# Substitutions in a minibinder against a clostridial peptidase C39-like protein

A tryptophan on one of the target's helices stood out in this binding site, its broad ring contacted by separate helices of a 79-residue minibinder. The target was a peptidase C39-like domain-containing protein from Clostridia, and the sequence shown may be a single domain of it.

Target sequence: MRDGGCGAIAACESCIYFARTNGIKNLYPHQSQEISWKEYHDFAYVMKHYLCPRPNGIDTLELFMEGFGEYLADAHDDRLQMEAFHGTHTYEEAVEAVCRQIDNACLIPYLMLKHKNEKGPLEDYIWHWFILAGYEKKEDDLLVKAISYGEHKWFSLKEMWDTGYDKKGGMILYHI

Starting binder: MSEELKELIKEFFGLDDKPNEIELETATIFFEVGYETPIKEAKEDGLTIEEAIEYLKKKNPKVSLSDERLKRLIEYYYN

Predicted complex (target, then binder):
């Protein structure tokens, strides 16, 4: 797994986001405003215990949900629920899920595995966890705003969803 | 968050004119961790602008900003 595919970071971002926006204080062990580098990295270190580095990274939604779910249990959280939305769903179903989640102000962890769109915007997004934060409807596509390590880019959800491979990642849908 | 700081974050991360809550909050988290708090620490510790640039690069080896952009951001907080 390369540096751009860290599932633990997606979980940390989720925790801090919901702590700030929904006041769910159990999710993040420090104050959720004016977050220091040390506080963030200490938290990431804790999260890596639950979402351990592996030879192929956290390459399934189930591995993410197991590890992060253990964190949530240890943190005594009973509000943040997760639903696996596998890449076997149709593109149309994915469009609906993305729009619904973003409209409800729920960020979306997204797992991209390998794909055949190597010469384009997605070239660096392989074997990688990142966050969907926004969308824009087009006539025959949905553009999505992806955020990874503070960088954000617009991608075609159609290109993201149609990887050209049978083994596909998917999304984590949060429910509060 | 002041309107000035909000505009700075939008410019630095290339956000739309009216970002949604997710876009703004996630960008703000990254900004606090990688830039705002380390810059305030560097200023409090008496680092020069050049020393602060090196400090920030050590803190954020994965996030790439040009030295010119880092300097402008540091100057915002140092002045």
């Amino acid at each position: 797994m390369r540096d751009g595919g860290c599932g633990a970071i997606a979980a940390c971002e989720s925790c801090i986001y919901f702590a700030r926006t929904n006041g769910i204080k159990n999710l993040y062990p420090h104050q959720s405003q004016e977050i220091s580098w040390k506080e963030y990295h200490d938290f990431a270190y804790v999260m890596k215990h639950y979402l351990c580095p592996r030879p192929n990274g956290i390459d399934t939604l189930e591995l993410f949900m197991e590890g992060f779910g253990e964190y949530l249990a240890d943190a005594h959280d009973d509000r943040l629920q997760m639903e696996a939305f596998h890449g076997t769903h149709t593109y149309e179903e994915a469009v609906e899920a993305v729009c619904r989640q973003i409209d409800n102000a729920c960020l979306i962890p997204y797992l991209m595995l390998k794909h055949k769109n190597e010469k384009g915007p997605l070239e660096d997004y392989i074997w990688h966890w990142f966050i969907l934060a926004g969308y824009e409807k087009k006539e025959d596509d949905l553009l999505v705003k992806a955020i990874s390590y503070g960088e954000h880019k617009w991608f075609s959800l159609k290109e993201m969803w149609d990887t050209g491979y049978d083994k596909k990642g998917g999304m984590i849908l949060y429910h509060i | 968050m002041s309107e000035e700081l909000k505009e700075l974050i939008k410019e630095f991360f290339g956000l739309d004119d009216k970002p949604n809550e997710i876009e703004l909050e996630t960008a703000t988290i990254f900004f606090e961790v990688g830039y705002e708090t380390p810059i305030k620490e560097a200023k409090e510790d008496g680092l020069t602008i050049e020393e602060a640039i090196e400090y920030l690069k050590k803190k954020n080896p994965k996030v790439s900003l040009s030295d010119e952009r880092l300097k402008r951001l540091i100057e915002y907080y140092y002045n």

Structures and outcomes alike were computed, so every verdict came from a model of the interface rather than an assay.

The binder's second helix supplied most of the starting contacts. Each mutant was made from the best design so far, called the template, and compared with it. Target residues are labelled as such, and all others belong to the binder.

## E25L+K59R

The binder bearing E25L+K59R was predicted to stick to the target worse than the template. In helix 2, E25 had rested against target Y17 and T21 and formed a salt bridge with target R20. Leucine kept only the tyrosine contact, and I29 also lost touch with target R20. In helix 3, arginine met target W37 as lysine had. Neither substitution could be blamed alone.

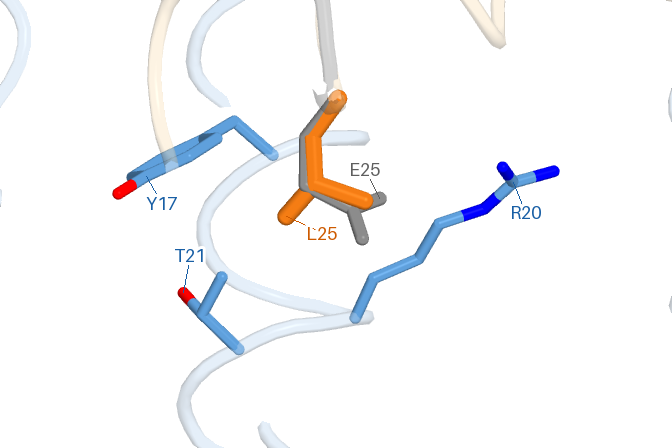
E25L beside target Y17, R20 and T21, with the old side chain gray, the new one orange and target residues blue. Dashes in these pictures mark polar contacts in a single prediction; a bond that most other predictions lack is treated as absent in the text.

## F30I+V33L

The bottom line on F30I+V33L was poorer predicted binding. In helix 2, F30 had spanned target E13, Y149 and G150, whereas isoleucine reached only the glycine. L33 retained valine's partners, target I35, W37 and Y40. Losing the aromatic ring was a plausible cause, although it was not tested separately.

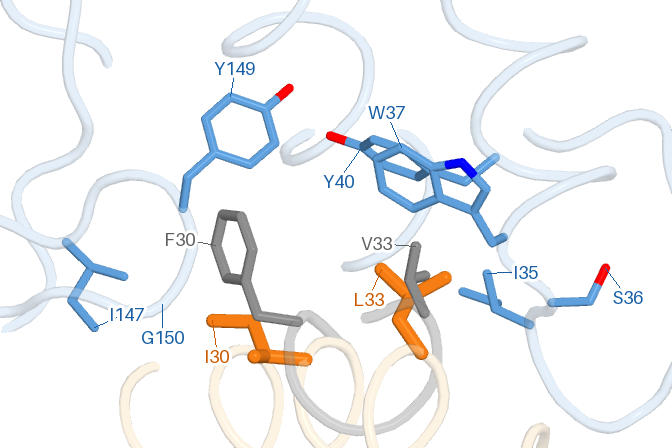
F30I+V33L among target I35, W37, Y40, Y149 and G150.

## K59F

In models of the complex, the K59F mutant bound less favorably than the template. Phenylalanine still lay against target W37, but E32 lost its hydrogen bonds to the backbone of target E34 and I35. The rigid ring may have disturbed the seating of helix 2.

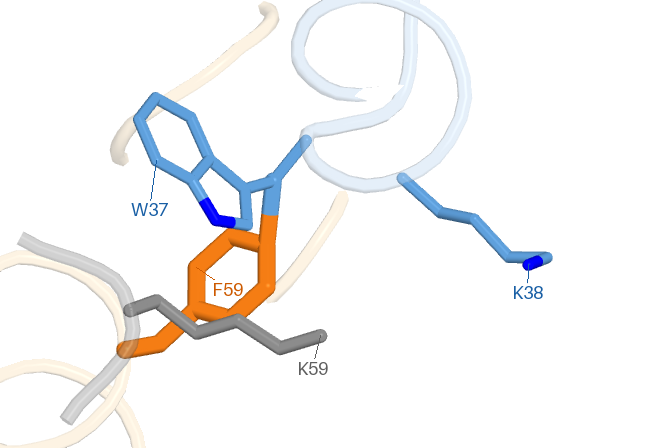
K59F beside target W37 and K38.

## N20M+T37H

For the N20M+T37H mutant, the predicted interface was worse. In the loop before helix 2, methionine exchanged N20's hydrogen bond to the backbone of target A133 for nonpolar contact with target I102. H37 kept threonine's hydrogen bond to the backbone of target I35, but touched target W37 in place of target E34. The new contacts apparently did not repay the losses.

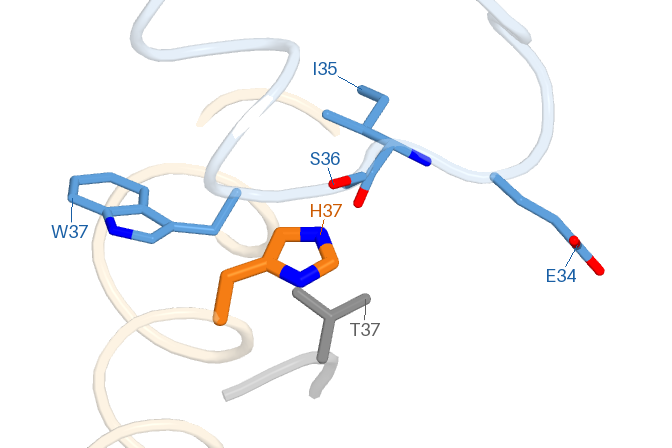
T37H beside target E34, I35, S36 and W37.

## V33A

The binder bearing V33A was expected to hold the target less well than the template. Alanine retained contact with target I35 and W37 and gained a backbone hydrogen bond to the isoleucine, but no longer reached target Y40. It probably left this hydrophobic patch underfilled.

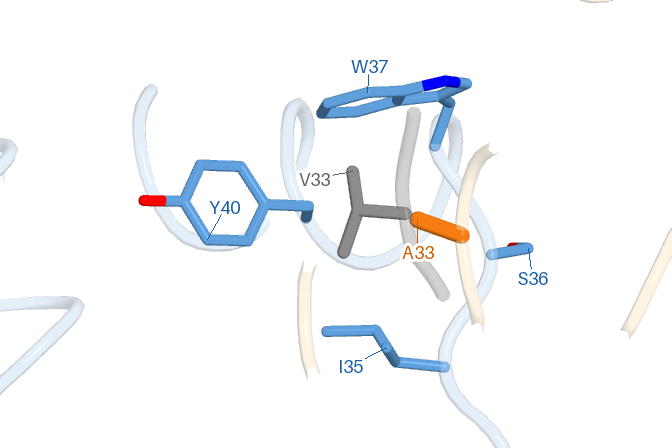
V33A among target I35, S36, W37 and Y40.

## E21K

The bottom line on E21K was that predicted binding stayed about the same. Early in helix 2, lysine leaned on target T21 just as glutamate had. The salt bridge from E25 to target R20 disappeared, as did E32's hydrogen bond to the backbone of target E34, suggesting that neither was essential. The substitution was not kept.

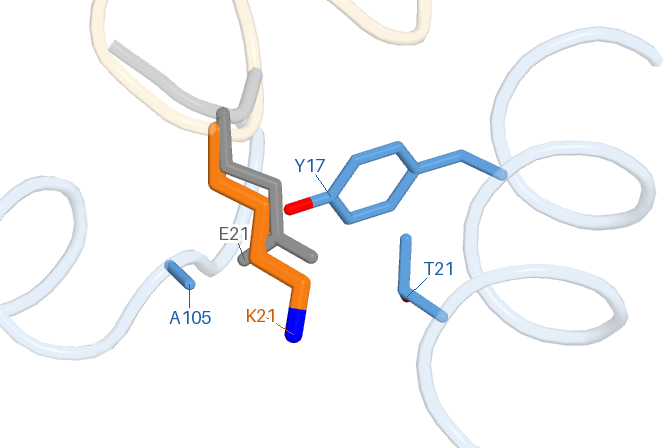
E21K near target Y17, T21 and A105.

## E25D

In simulations, the E25D mutant bound far less favorably than the template. The binder could not be placed reliably, so no new contacts could be read. Aspartate kept the charge, but its shorter reach toward target Y17, R20 and T21, or its lower helix propensity, may have mattered.

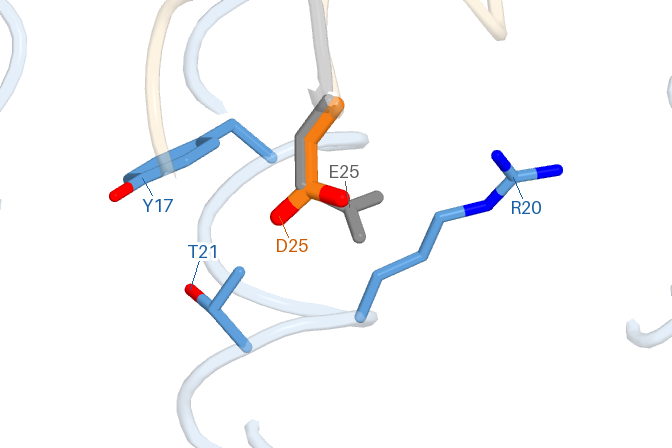
E25D with target Y17, R20 and T21.

## L15Y+K59H

For the L15Y+K59H mutant, the modelled interface was weaker. Loop residue L15 had rested on target H152. Tyrosine kept that contact, added a hydrogen bond to it and reached target K145, while H59 stayed against target W37. Losses elsewhere included T37's hydrogen bond to the backbone of target I35. Local gains thus did not guarantee a better design.

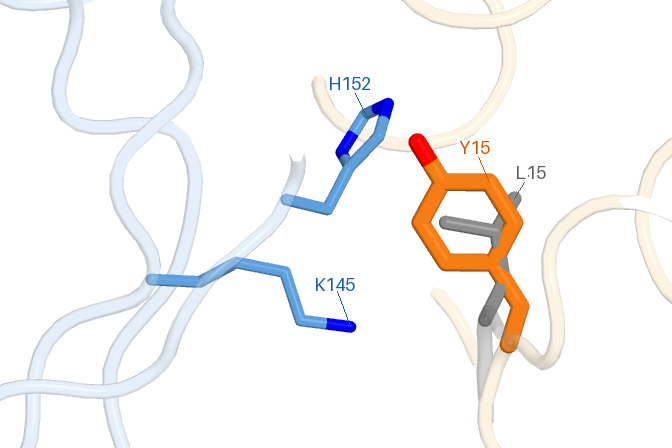
L15Y beside target K145 and H152.

## G34H

The binder bearing G34H was predicted to stick to the target better than the template. This helix 2 glycine had made no lasting target contact, and histidine only grazed target H41, so the contacts did not explain the gain. Replacing a flexible glycine may have steadied the helix. This mutant became the template.

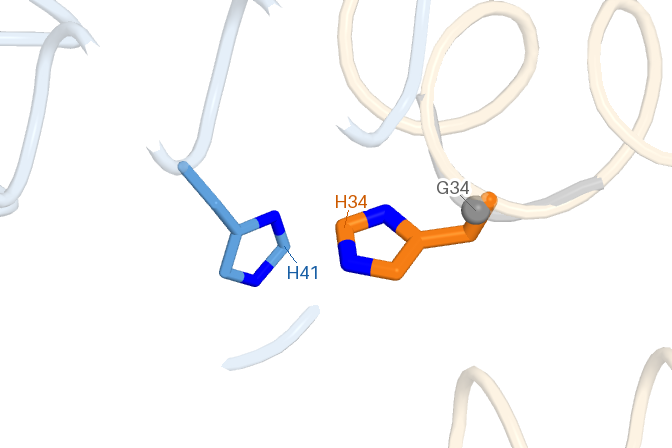
G34H near target H41.

## K59P

The verdict on K59P was poorer computed binding. Proline still touched target W37, but the hydrogen bond that K59's backbone made to it in the new template vanished, along with K62's salt bridge to target D3. Proline, which lacks an amide hydrogen, may have distorted helix 3.

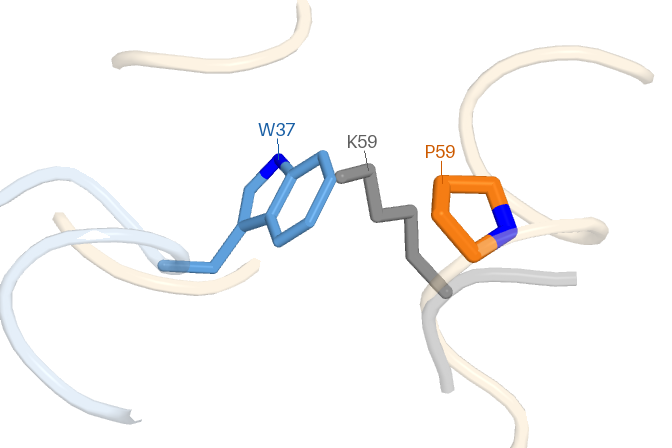
K59P beside target W37.

## E23T+V33M

In the modelled complex, the E23T+V33M mutant bound far less favorably than the template. In helix 2, E23 had touched target A133 and paired with the positive charge of target K145, whereas threonine found no stable partner. Methionine kept target Y40 but left target I35 and W37 for target E13 and I16. The binder shifted on the target, perhaps through the lost salt bridge, the longer side chain at position 33, or both.

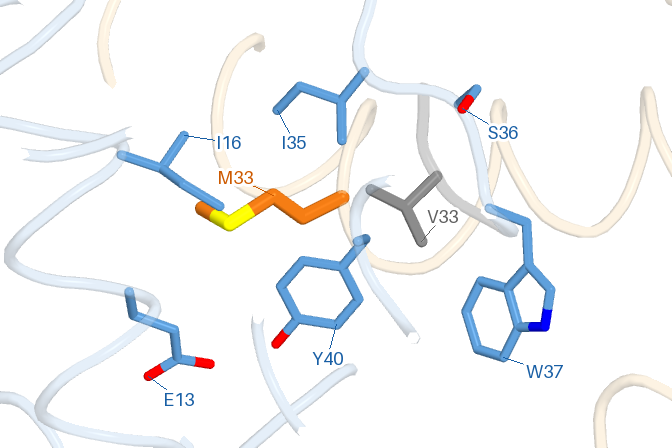
V33M among target E13, I16, I35, W37 and Y40.

## I29L+E32D

For the I29L+E32D mutant, the predicted interface was far worse. Midway along helix 2, leucine kept target I16 but traded target R20 for target E13 and I35. Aspartate preserved E32's salt bridge to target R20, yet positions 32 and 37 both lost hydrogen bonds to the backbone of target I35. These conservative substitutions may have spoiled the fit along that target loop.

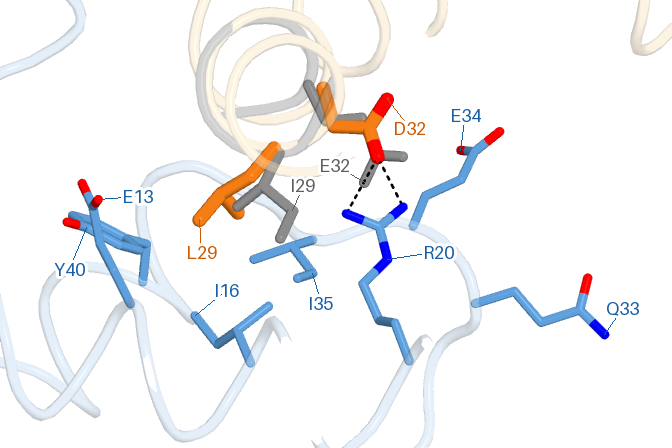
I29L+E32D among target E13, I16, R20, E34 and I35.

## L15H

The binder bearing L15H was predicted to grip the target less well than the template. Histidine lost leucine's contact with target H152 and settled on no other partner. Nearby, F13 stopped resting against that residue and formed a backbone hydrogen bond to it instead. A nonpolar side chain seemed to seat this loop better.

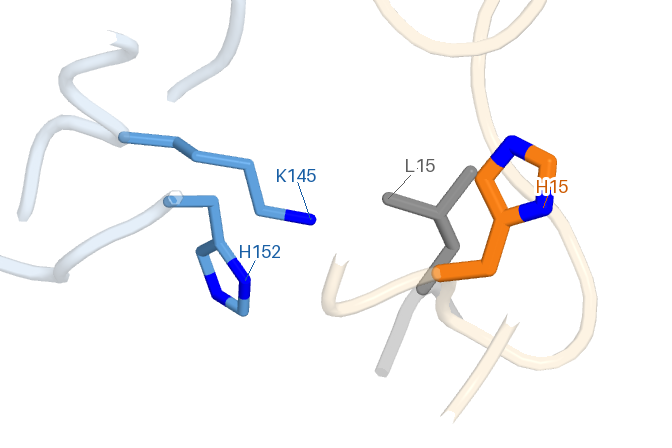
L15H near target K145 and H152.

## F13H+E32M

The bottom line on F13H+E32M was improved predicted binding. In helix 1, F13 had lain against target G150 and H152. Histidine stayed against target H152, bonded to it through its own backbone, and added a hydrogen bond to the backbone of target G150.

Methionine gave up E32's salt bridge to target R20 and hydrogen bond to target I35, lying along target E34 and I35 instead. I29 gained contact with target Y17 and I35, and T37 bonded to the backbone of target W37. The new hydrogen bonds, the added nonpolar contact or both could have produced the gain. Both substitutions entered the template.

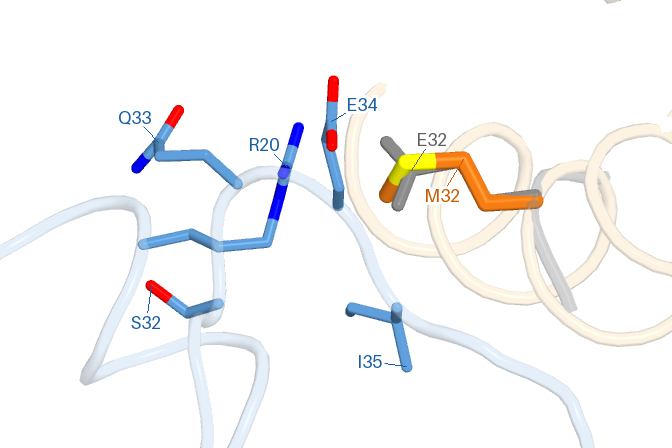
E32M beside target R20, Q33, E34 and I35.

## A27L+N60Y

In simulations, the A27L+N60Y mutant bound far less favorably than the template. In helix 2, A27 had only brushed target H152, while leucine pressed against target I147, G150 and H152. H13 lost its hydrogen bond to target G150, possibly through crowding. In the loop after helix 3, tyrosine forfeited N60's hydrogen bond to target W37 and found no replacement, and T37 lost its hold on target S36 and W37. Either substitution could have been responsible.

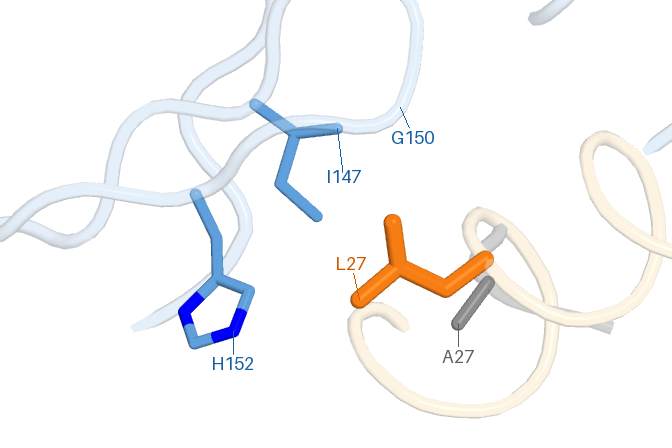
A27L among target I147, G150 and H152.

## What this target wants from a binder

The best design carried F13H+E32M+G34H. Its interface was modelled with confidence, and its predicted binding was far better than that of the starting binder.

Final binder: MSEELKELIKEFHGLDDKPNEIELETATIFFMVHYETPIKEAKEDGLTIEEAIEYLKKKNPKVSLSDERLKRLIEYYYN

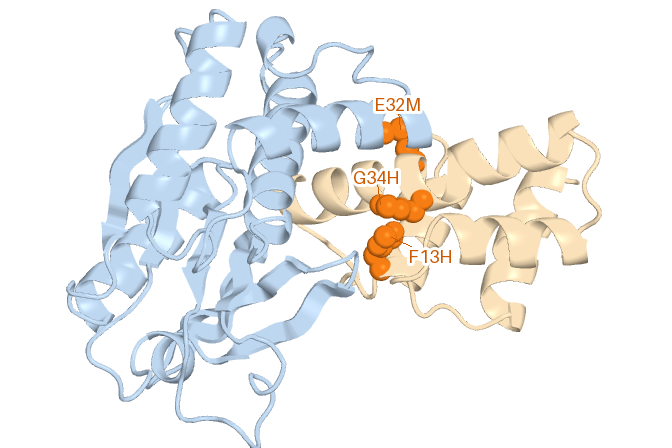
The whole final complex, with the target pale blue, the binder pale orange and the side chains changed by F13H+E32M+G34H as orange spheres.

The predictions favored a helix 2 with a closely fitted nonpolar face. I22, never varied, nestled among target Y17, I102 and L107. I29 met target I16 and I35, aromatic F30 covered target Y149 and G150, and compact V33 fitted against target I35, W37 and Y40. Full-length glutamates at positions 23 and 25 faced target K145 and R20, and histidine was preferred over glycine at position 34.

Around that core, the predictions favored a hydrogen-bonding histidine at position 13 together with nonpolar methionine at 32, leucine at 15 against target H152, and lysine at 59 with small polar T37 and N60 around target W37.

They disfavored shortening E25 or V33, histidine at position 15, and phenylalanine or proline at 59. Evidence from paired substitutions, which was less certain, also argued against adding bulk at 27 or 33, removing the F30 ring, reshaping I29 while shortening residue 32, and giving up the polar contacts of N20, E23 or N60.